A binder for this site on an SCO family protein from Betaproteobacteria faces a mixed chemical problem. The surface is largely helical, with proline, methionine, alanine and aromatic side chains lying among charged and polar ones. Covering the greasy parts can favor binding, but any polar group buried along the way needs a partner to replace the water it loses.

Target sequence: MGYASDMNPRPGLCRTLLCGLLCAISCAAPAAGTTAFHGTEIGRVRSYAQDFTLTDHNGKPRTLADFRGKAVVLFFGYLQCPNYCPMTLARLAEVMHLLGDDAKRVQVLFVTVDPERDTPMALKEYVANFHPSFLGLYTTPAQTPELALKFRIYYRKVPSSTPGYYNIDHAVFSYAYDPDGHLRLRLSDALSATDIAADLRLLLRKN

Starting design, a 77-residue minibinder: MSLVIGSKRTGNTFIVWFYDKDLKRATVFVIKGDYLKRIETDAKDPEDVKKKIKDYKGPTIEIDGKTYKLKKYKKLQ

The predicted pose of the binder on its target:
């Protein structure tokens, strides 16, 4: 009667089918989400993207320490991005919805690589349409290339088909930090909202 | 930026649109759980975008009388 039946010939032995079913249920689903991330775990590589000094869309200086107690999702983009940024922010808004009350312990940060065009007011209005808690961050145009290098974010201005405009090719993944401010995950653009929500819940459980 | 952005959540559906008042067109991003799609439609004004969107159960959305099937993990390209 399965594997459990050969240990003890107790009076309950004739019920080993029910015991085996319960054991199989318990063994079959010790929650892949509780021990494994869907994102790429960062913990064996040399340190990079560990902290920042940026300005938020309200003009406030920010470091990662400002968000202690929250899991932080940080990604780089720009406001005239036709697809990647709006789809990423919409997915993260869905993540916040899926998280329910846990969303109060998550902070999404959108860092512009195009501060020449992305004013603080424009950043504020843009992110607010996805979720009221989202923050836009920037630094000076002169400092933006160094910031991107520190975070290992590729970006490059490219010609647009629209006269007088340019596009930016850029990395499309996000970084996730735990509530203690440690870089933990790289979240690819192939992850679903359900996958990201599960990963963030795992980060929140350590606290 | 000449775009007027708006958003709406109805149950399990989150919708964000970017309305271009010069082109009289909207780009609509629809998210239902792990299903998403980018859809373009004409619209007279931002309120017309809202009127054209009807949400149904399942991985579909109706915009301007046309039904779209959402795709799981639609690429962000």
């Amino acid at each position: 009667m399965g594997y459990a039946s050969d240990m003890n010939p107790r009076p309950g032995l004739c019920r080993t089918l029910l015991c085996g079913l319960l054991c199989a249920i318990s063994c079959a689903a010790p929650a892949a989400g509780t021990t494994a991330f869907h994102g790429t775990e960062i913990g064996r590589v040399r340190s990079y993207a560990q902290d920042f000094t940026l300005t938020d869309h309200n003009g406030k200086p920010r470091t990662l320490a400002d968000f202690r107690g929250k899991a932080v999702v940080l990604f780089f983009g720009y406001l005239q991005c036709p697809n990647y940024c709006p789809m990423t922010l919409a997915r993260l808004a869905e993540v916040m919805h899926l998280l329910g009350d846990d969303a109060k312990r998550v902070q999404v940060l959108f860092v512009t690589v195009d501060p020449e065009r992305d004013t603080p007011m424009a950043l504020k209005e843009y992110v607010a349409n996805f979720h009221p808690s989202f923050l836009g961050l920037y630094t000076t145009p002169a400092q933006t290339p160094e910031l991107a290098l520190k975070f290992r974010i590729y970006y490059r201005k490219v010609p647009s088909s629209t006269p007088g405009y340019y596009n930016i090719d850029h990395a499309v993944f996000s970084y996730a930090y735990d509530p203690d401010g440690h870089l933990r995950l790289r979240l690819s653009d192939a992850l679903s909202a359900t996958d990201i929500a599960a990963d963030l819940r795992l980060l929140l459980r350590k606290n | 930026m000449s775009l007027v952005i708006g958003s709406k959540r109805t149950g399990n559906t989150f919708i964000v649109w970017f309305y271009d008042k010069d082109l009289k067109r909207a780009t609509v991003f629809v998210i239902k759980g792990d299903y998403l799609k980018r859809i373009e439609t004409d619209a007279k004004d931002p309120e017309d975008v809202k009127k054209k969107i009807k949400d149904y159960k399942g991985p579909t959305i109706e915009i301007d009388g046309k039904t779209y099937k959402l795709k799981k993990y639609k690429k962000l390209q």

All structures and binding outcomes here were computed, not measured. Each step made one or two substitutions in the template, the best design up to that point, and was judged against it.

## Step 1: R38H

For this binder, R38H was predicted to hinder binding severely. Arg38, on the binder's fourth strand, had only grazed the target's Pro82 and Asn83, and the histidine variant could not be placed reliably. A short, rigid ring may fit here less well than a long, flexible chain, though such light contacts hardly explained so large a loss. The template kept Arg38.

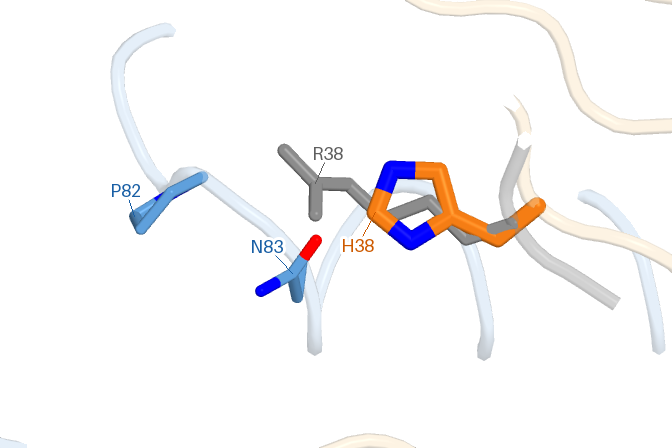
R38H beside the target's Pro82 and Asn83, with the old side chain in gray, the new one in orange and target residues in blue. Here and below, any dashes link polar atoms that lie close in one sampled model; the text goes by what most predictions agree on, which may be fewer bonds.

## Step 2: D34V

D34V pushed predicted binding sharply downward. In a binder loop, Asp34 had hydrogen-bonded to the target's Ser192 and Thr194 and to the backbone of Ala193 and Thr194. With valine, no dependable binding arrangement emerged. Backbone amides at the start of a helix welcome a carboxylate, and valine's hydrocarbon side chain probably left them unsatisfied. Asp34 stayed.

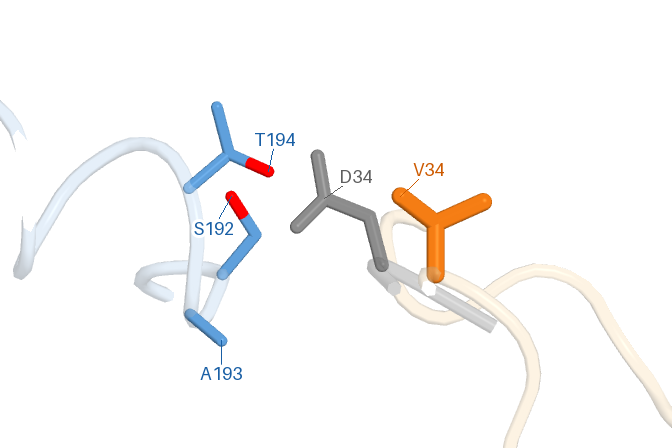
D34V with the target's Ser192, Ala193 and Thr194.

## Step 3: I31A and K32Y

The variant carrying I31A and K32Y behaved as an improved binder in the model. On the binder's third strand, Ile31 had rested against the target's Ala90 and Glu94, whereas alanine reached only Glu94. Tyr32, like the lysine before it, just brushed Glu94.

Elsewhere, the binder's Ser7 made additional hydrogen bonds to the target's Asn129 and its Asn12 gained one to His97, while Asp34 lost its bond to Ser192. A smaller residue at position 31 may have let the sheet settle differently, but neither substitution could be credited alone. Both entered the template.

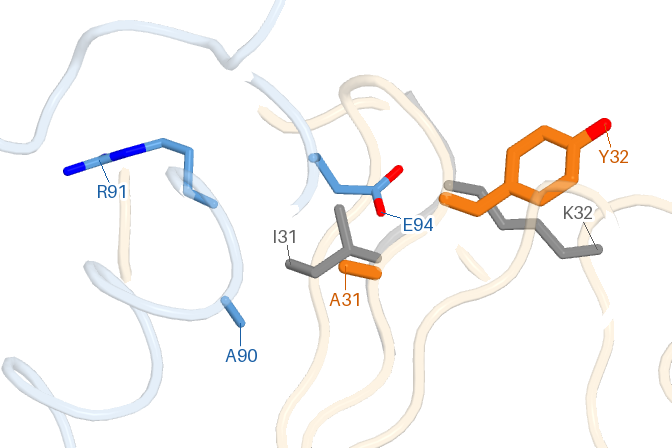
I31A and K32Y near the target's Ala90, Arg91 and Glu94.

## Step 4: D34E

D34E proved strongly unfavorable for predicted binding to the target. The binder's Asp34 still hydrogen-bonded to Thr194 and the Ala193 and Thr194 backbone in the template, but the glutamate variant had no convincing placement. Glutamate keeps the charge and adds one methylene. Together with the valine result, this suggested that the site needed a carboxylate at just the right reach. Aspartate was retained.

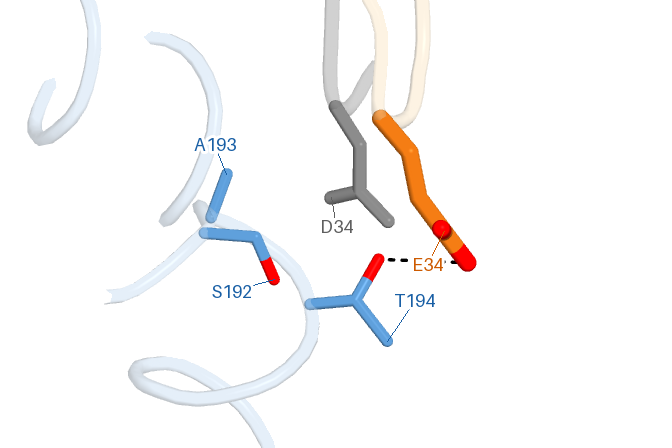
D34E against the target's Ser192, Ala193 and Thr194.

## Step 5: R9F and L76N

With R9F and L76N, the predicted binding verdict was much worse. Arg9, on the binder's first strand, had formed a salt bridge with the target's Glu94 and leaned on His97, while Leu76, in the binder's tail, only skimmed Asp189. The variant's position on the target became uncertain. Phenylalanine cannot pair with a carboxylate, making the salt bridge the likelier casualty, although the paired substitutions left that unproven. Neither was kept.

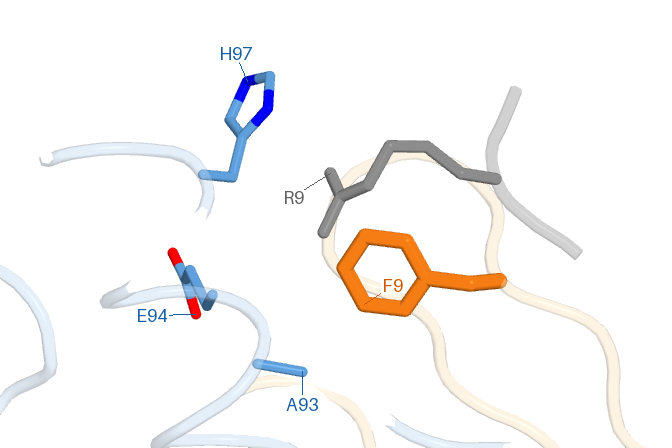
R9F near the target's Ala93, Glu94 and His97.

## Step 6: F29E

The model said F29E greatly weakened the interface. Phe29, on the binder's third strand, had covered the target's Asn83, Pro86 and Met87, and the glutamate variant yielded no trustworthy complex. Proline and methionine offer a nonpolar surface well suited to an aromatic ring. A charge there would probably shed water with nothing to compensate. Phe29 remained.

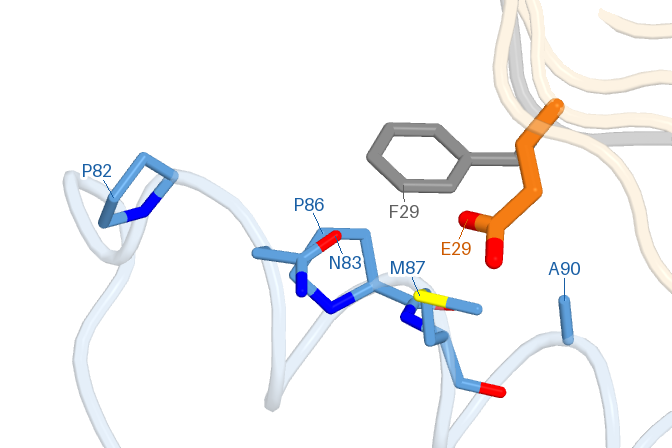
F29E, with the variant overlaid on the template's pose, near the target's Asn83, Pro86 and Met87.

## Step 7: L36F

L36F was predicted to hinder binding considerably. On the binder's fourth strand, both leucine and phenylalanine lay against the target's Met87, though the variant lost a contact between the binder's Tyr73 and the target's Ala190. Since both side chains are hydrophobic, shape was the more plausible problem: a broad, flat ring may not sit where leucine does. The template kept Leu36.

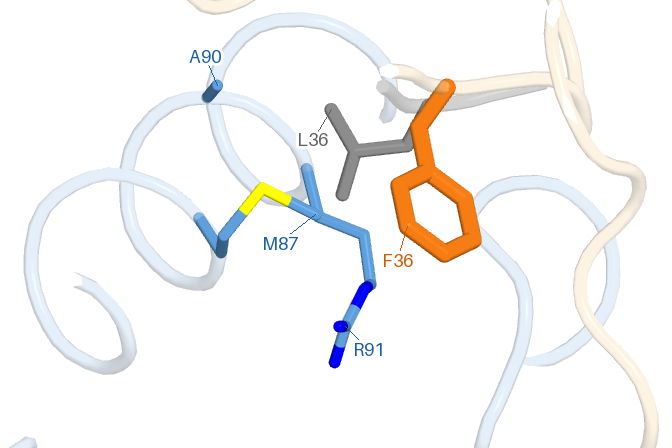
L36F beside the target's Met87, Ala90 and Arg91.

## Step 8: Y32V

Y32V moved computed binding downward. Tyrosine and valine at this third-strand position of the binder each made only glancing contact with the target's Glu94, so the contacts did not explain the decline. Tyrosine was preferred to valine and stayed, but this did not establish which substitution had driven the gain in step 3.

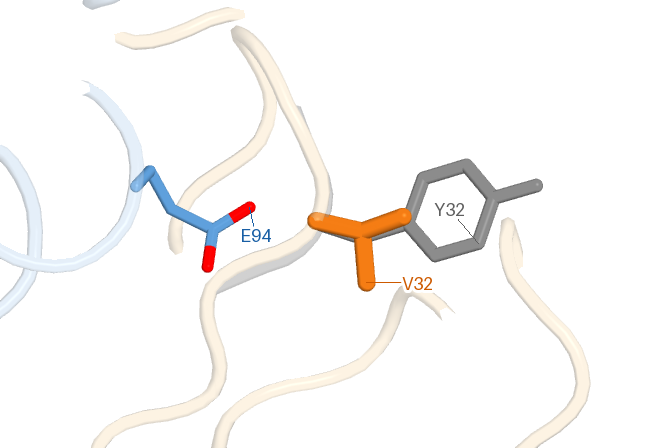
Y32V next to the target's Glu94.

## Step 9: F14Y

Variant F14Y behaved as a badly compromised binder in the prediction. Phe14, on the binder's second strand, had nestled among the target's Ala90, Ala93 and Phe130. With tyrosine, the model could not settle on a complex. The only addition was a hydroxyl, which suggested a snug, nonpolar patch lacking either room or a partner for it. Phe14 was retained.

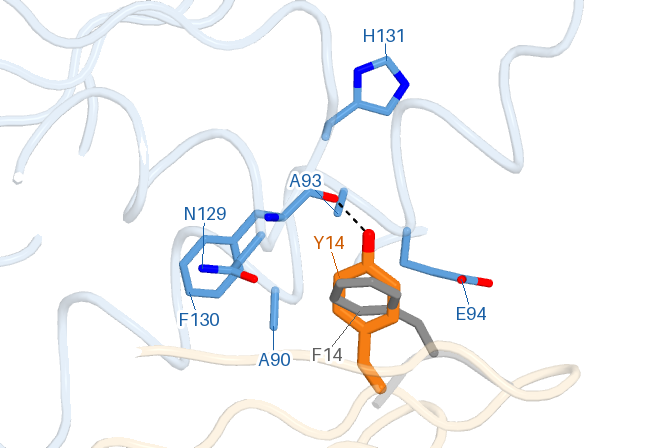
F14Y among target residues including Ala90, Ala93 and Phe130.

## Step 10: I5V and R9F

Together, I5V and R9F were highly unfavorable for modelled binding. On the binder's first strand, Ile5 had touched the target's Tyr126 and Asn129, and Arg9 had engaged Glu94 and His97. The variant found no reliable placement. R9F had now appeared in two heavy losses, adding to the suspicion that the salt bridge mattered. It was never tested alone, however, and shortening Ile5 may also have cost some packing. Both substitutions were discarded.

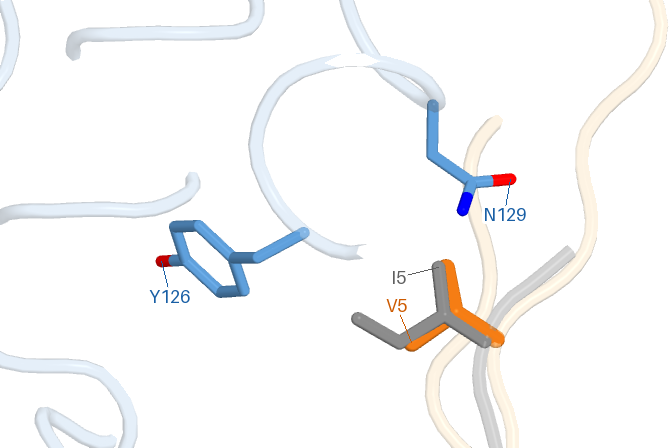
I5V, with the variant overlaid on the template's pose, near the target's Tyr126 and Asn129.

## Step 11: S2I

For S2I, the predicted binding verdict was an improvement. Neither serine nor isoleucine, in the binder's N-terminal loop, made a lasting target contact. The binder shifted on the target, and its Tyr73 lost both a hydrogen bond to the Asp189 backbone and contact with Ala190. These changes did not account for the gain, which may have been indirect. Ile2 joined the template.

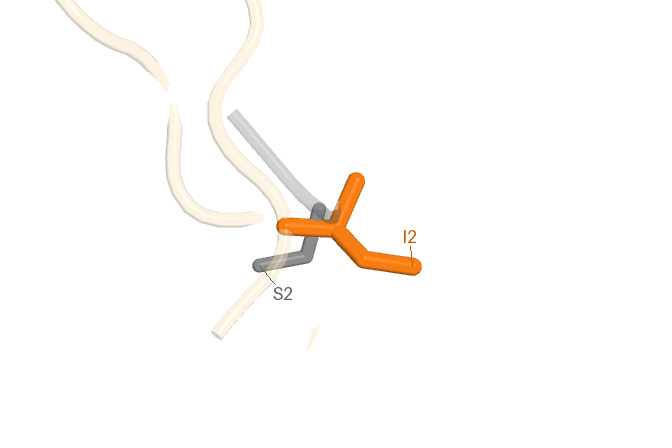
S2I, with no target residue near enough to be drawn.

## Step 12: F18M and R38M

According to the model, F18M with R38M strengthened the interface. Met18, on the binder's second strand, preserved phenylalanine's contacts with the target's Pro86 and Tyr126. Met38 stayed against Asn83 but gave up a hydrogen bond that arginine had by then formed to the Pro82 backbone. The binder's Ile5 gained contact with Phe130, while its Phe14 lost Ala90.

Flexible methionines may have adapted better to the surface, although their contributions could not be separated. Read alongside step 1, the result suggested that position 38 could do without a positive charge if its side chain remained long and pliable. Both substitutions were carried forward.

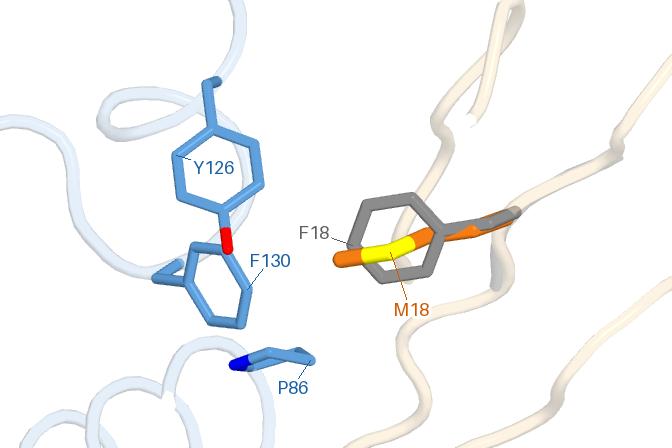
F18M with the target's Pro86, Tyr126 and Phe130.

## Step 13: K37L

In this binder, K37L was expected to hinder binding. Neither side chain at this fourth-strand position consistently met the target, but the neighboring Leu36 lost contact with the target's Arg91. The substitution may have disturbed how the strand presented that leucine. Lys37 stayed.

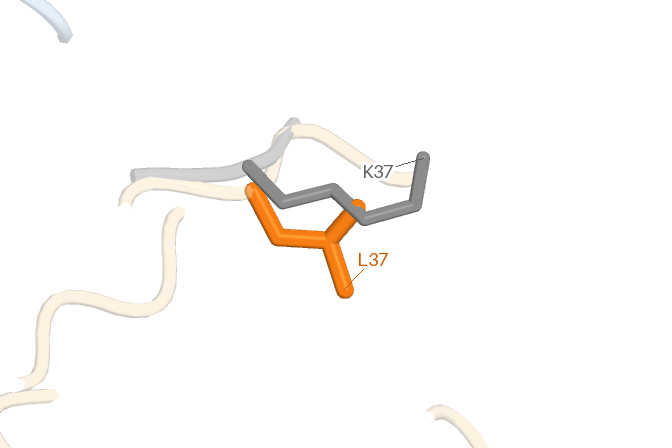
K37L, with no target residue within drawing range.

## Step 14: N12D

N12D nudged nothing new into the template, as it drove predicted binding downward. In this binder loop, aspartate kept asparagine's hydrogen bond to the target's His97. The binder's Ile2 gained packing and a backbone hydrogen bond with Gln80, while its Met18 lost Tyr126. These mixed changes offered no clear cause, though a new negative charge on the same face as the target's Glu94 might have been costly. Asn12 remained.

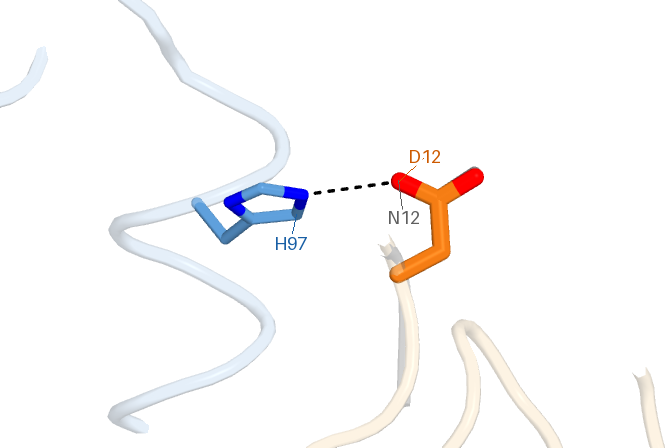
N12D beside the target's His97.

## Step 15: L23K

Variant L23K emerged from the prediction as a better binder. Leu23, in a binder loop, had made only faint contact with the target's Thr162, whereas lysine formed a hydrogen bond to it. A long side chain with a polar tip probably suited this polar target loop better than a hydrocarbon. Lys23 was adopted.

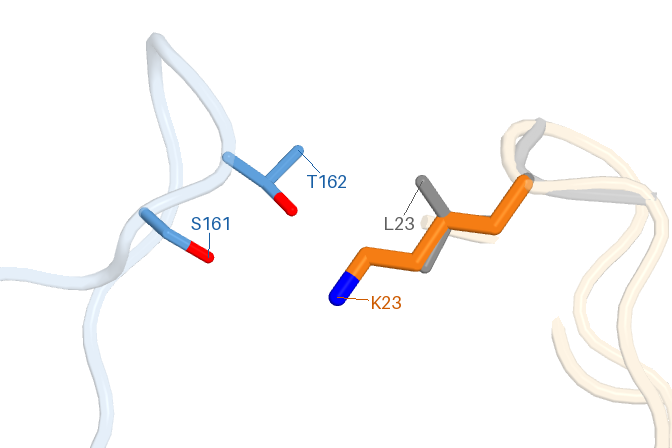
L23K near the target's Ser161 and Thr162.

## What the target favored

The best design combined S2I, F18M, L23K, I31A, K32Y and R38M. It was predicted to bind far better than the starting design, with a confidently modelled interface.

Final sequence: MILVIGSKRTGNTFIVWMYDKDKKRATVFVAYGDYLKMIETDAKDPEDVKKKIKDYKGPTIEIDGKTYKLKKYKKLQ

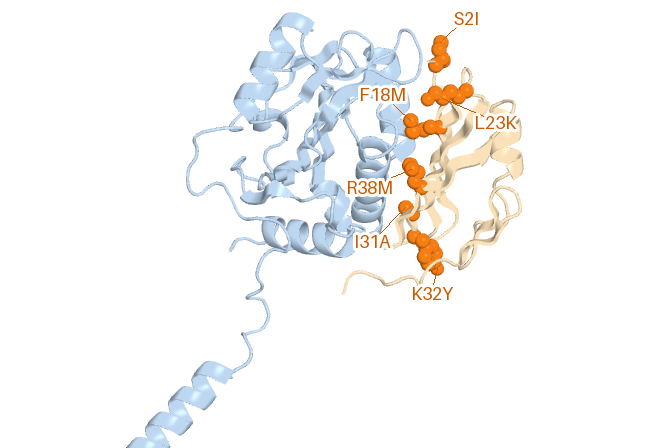
The final complex, with the target in pale blue, the binder in pale orange and side chains that differ from the start as orange spheres.

The predictions favored a nonpolar, closely fitted center. The binder's Phe14 met the target's Ala93 and Phe130, Phe29 covered Pro86 and Met87, and Leu36 lay against Met87 and Arg91, supported by Ile5 and Val16 on Phe130. A small Ala31 and flexible methionines at 18 and 38 were compatible with this fit, though each arrived in a pair.

Around that center, the predictions favored well-placed polar groups on the binder: aspartate at 34 for the target's Ala193 and Thr194, neutral asparagine at 12 for His97, lysine at 23 for Thr162 and, less certainly, arginine at 9 for Glu94. The binder's Ser7 also held Asn129. Ile2, Tyr32 and Lys37 were preferred despite little or no direct contact.

The changes to avoid, by these predictions, were a hydroxyl on Phe14, a negative charge at 29 or 12, an aromatic ring at 36, histidine at 38, and a longer or nonpolar replacement for Asp34.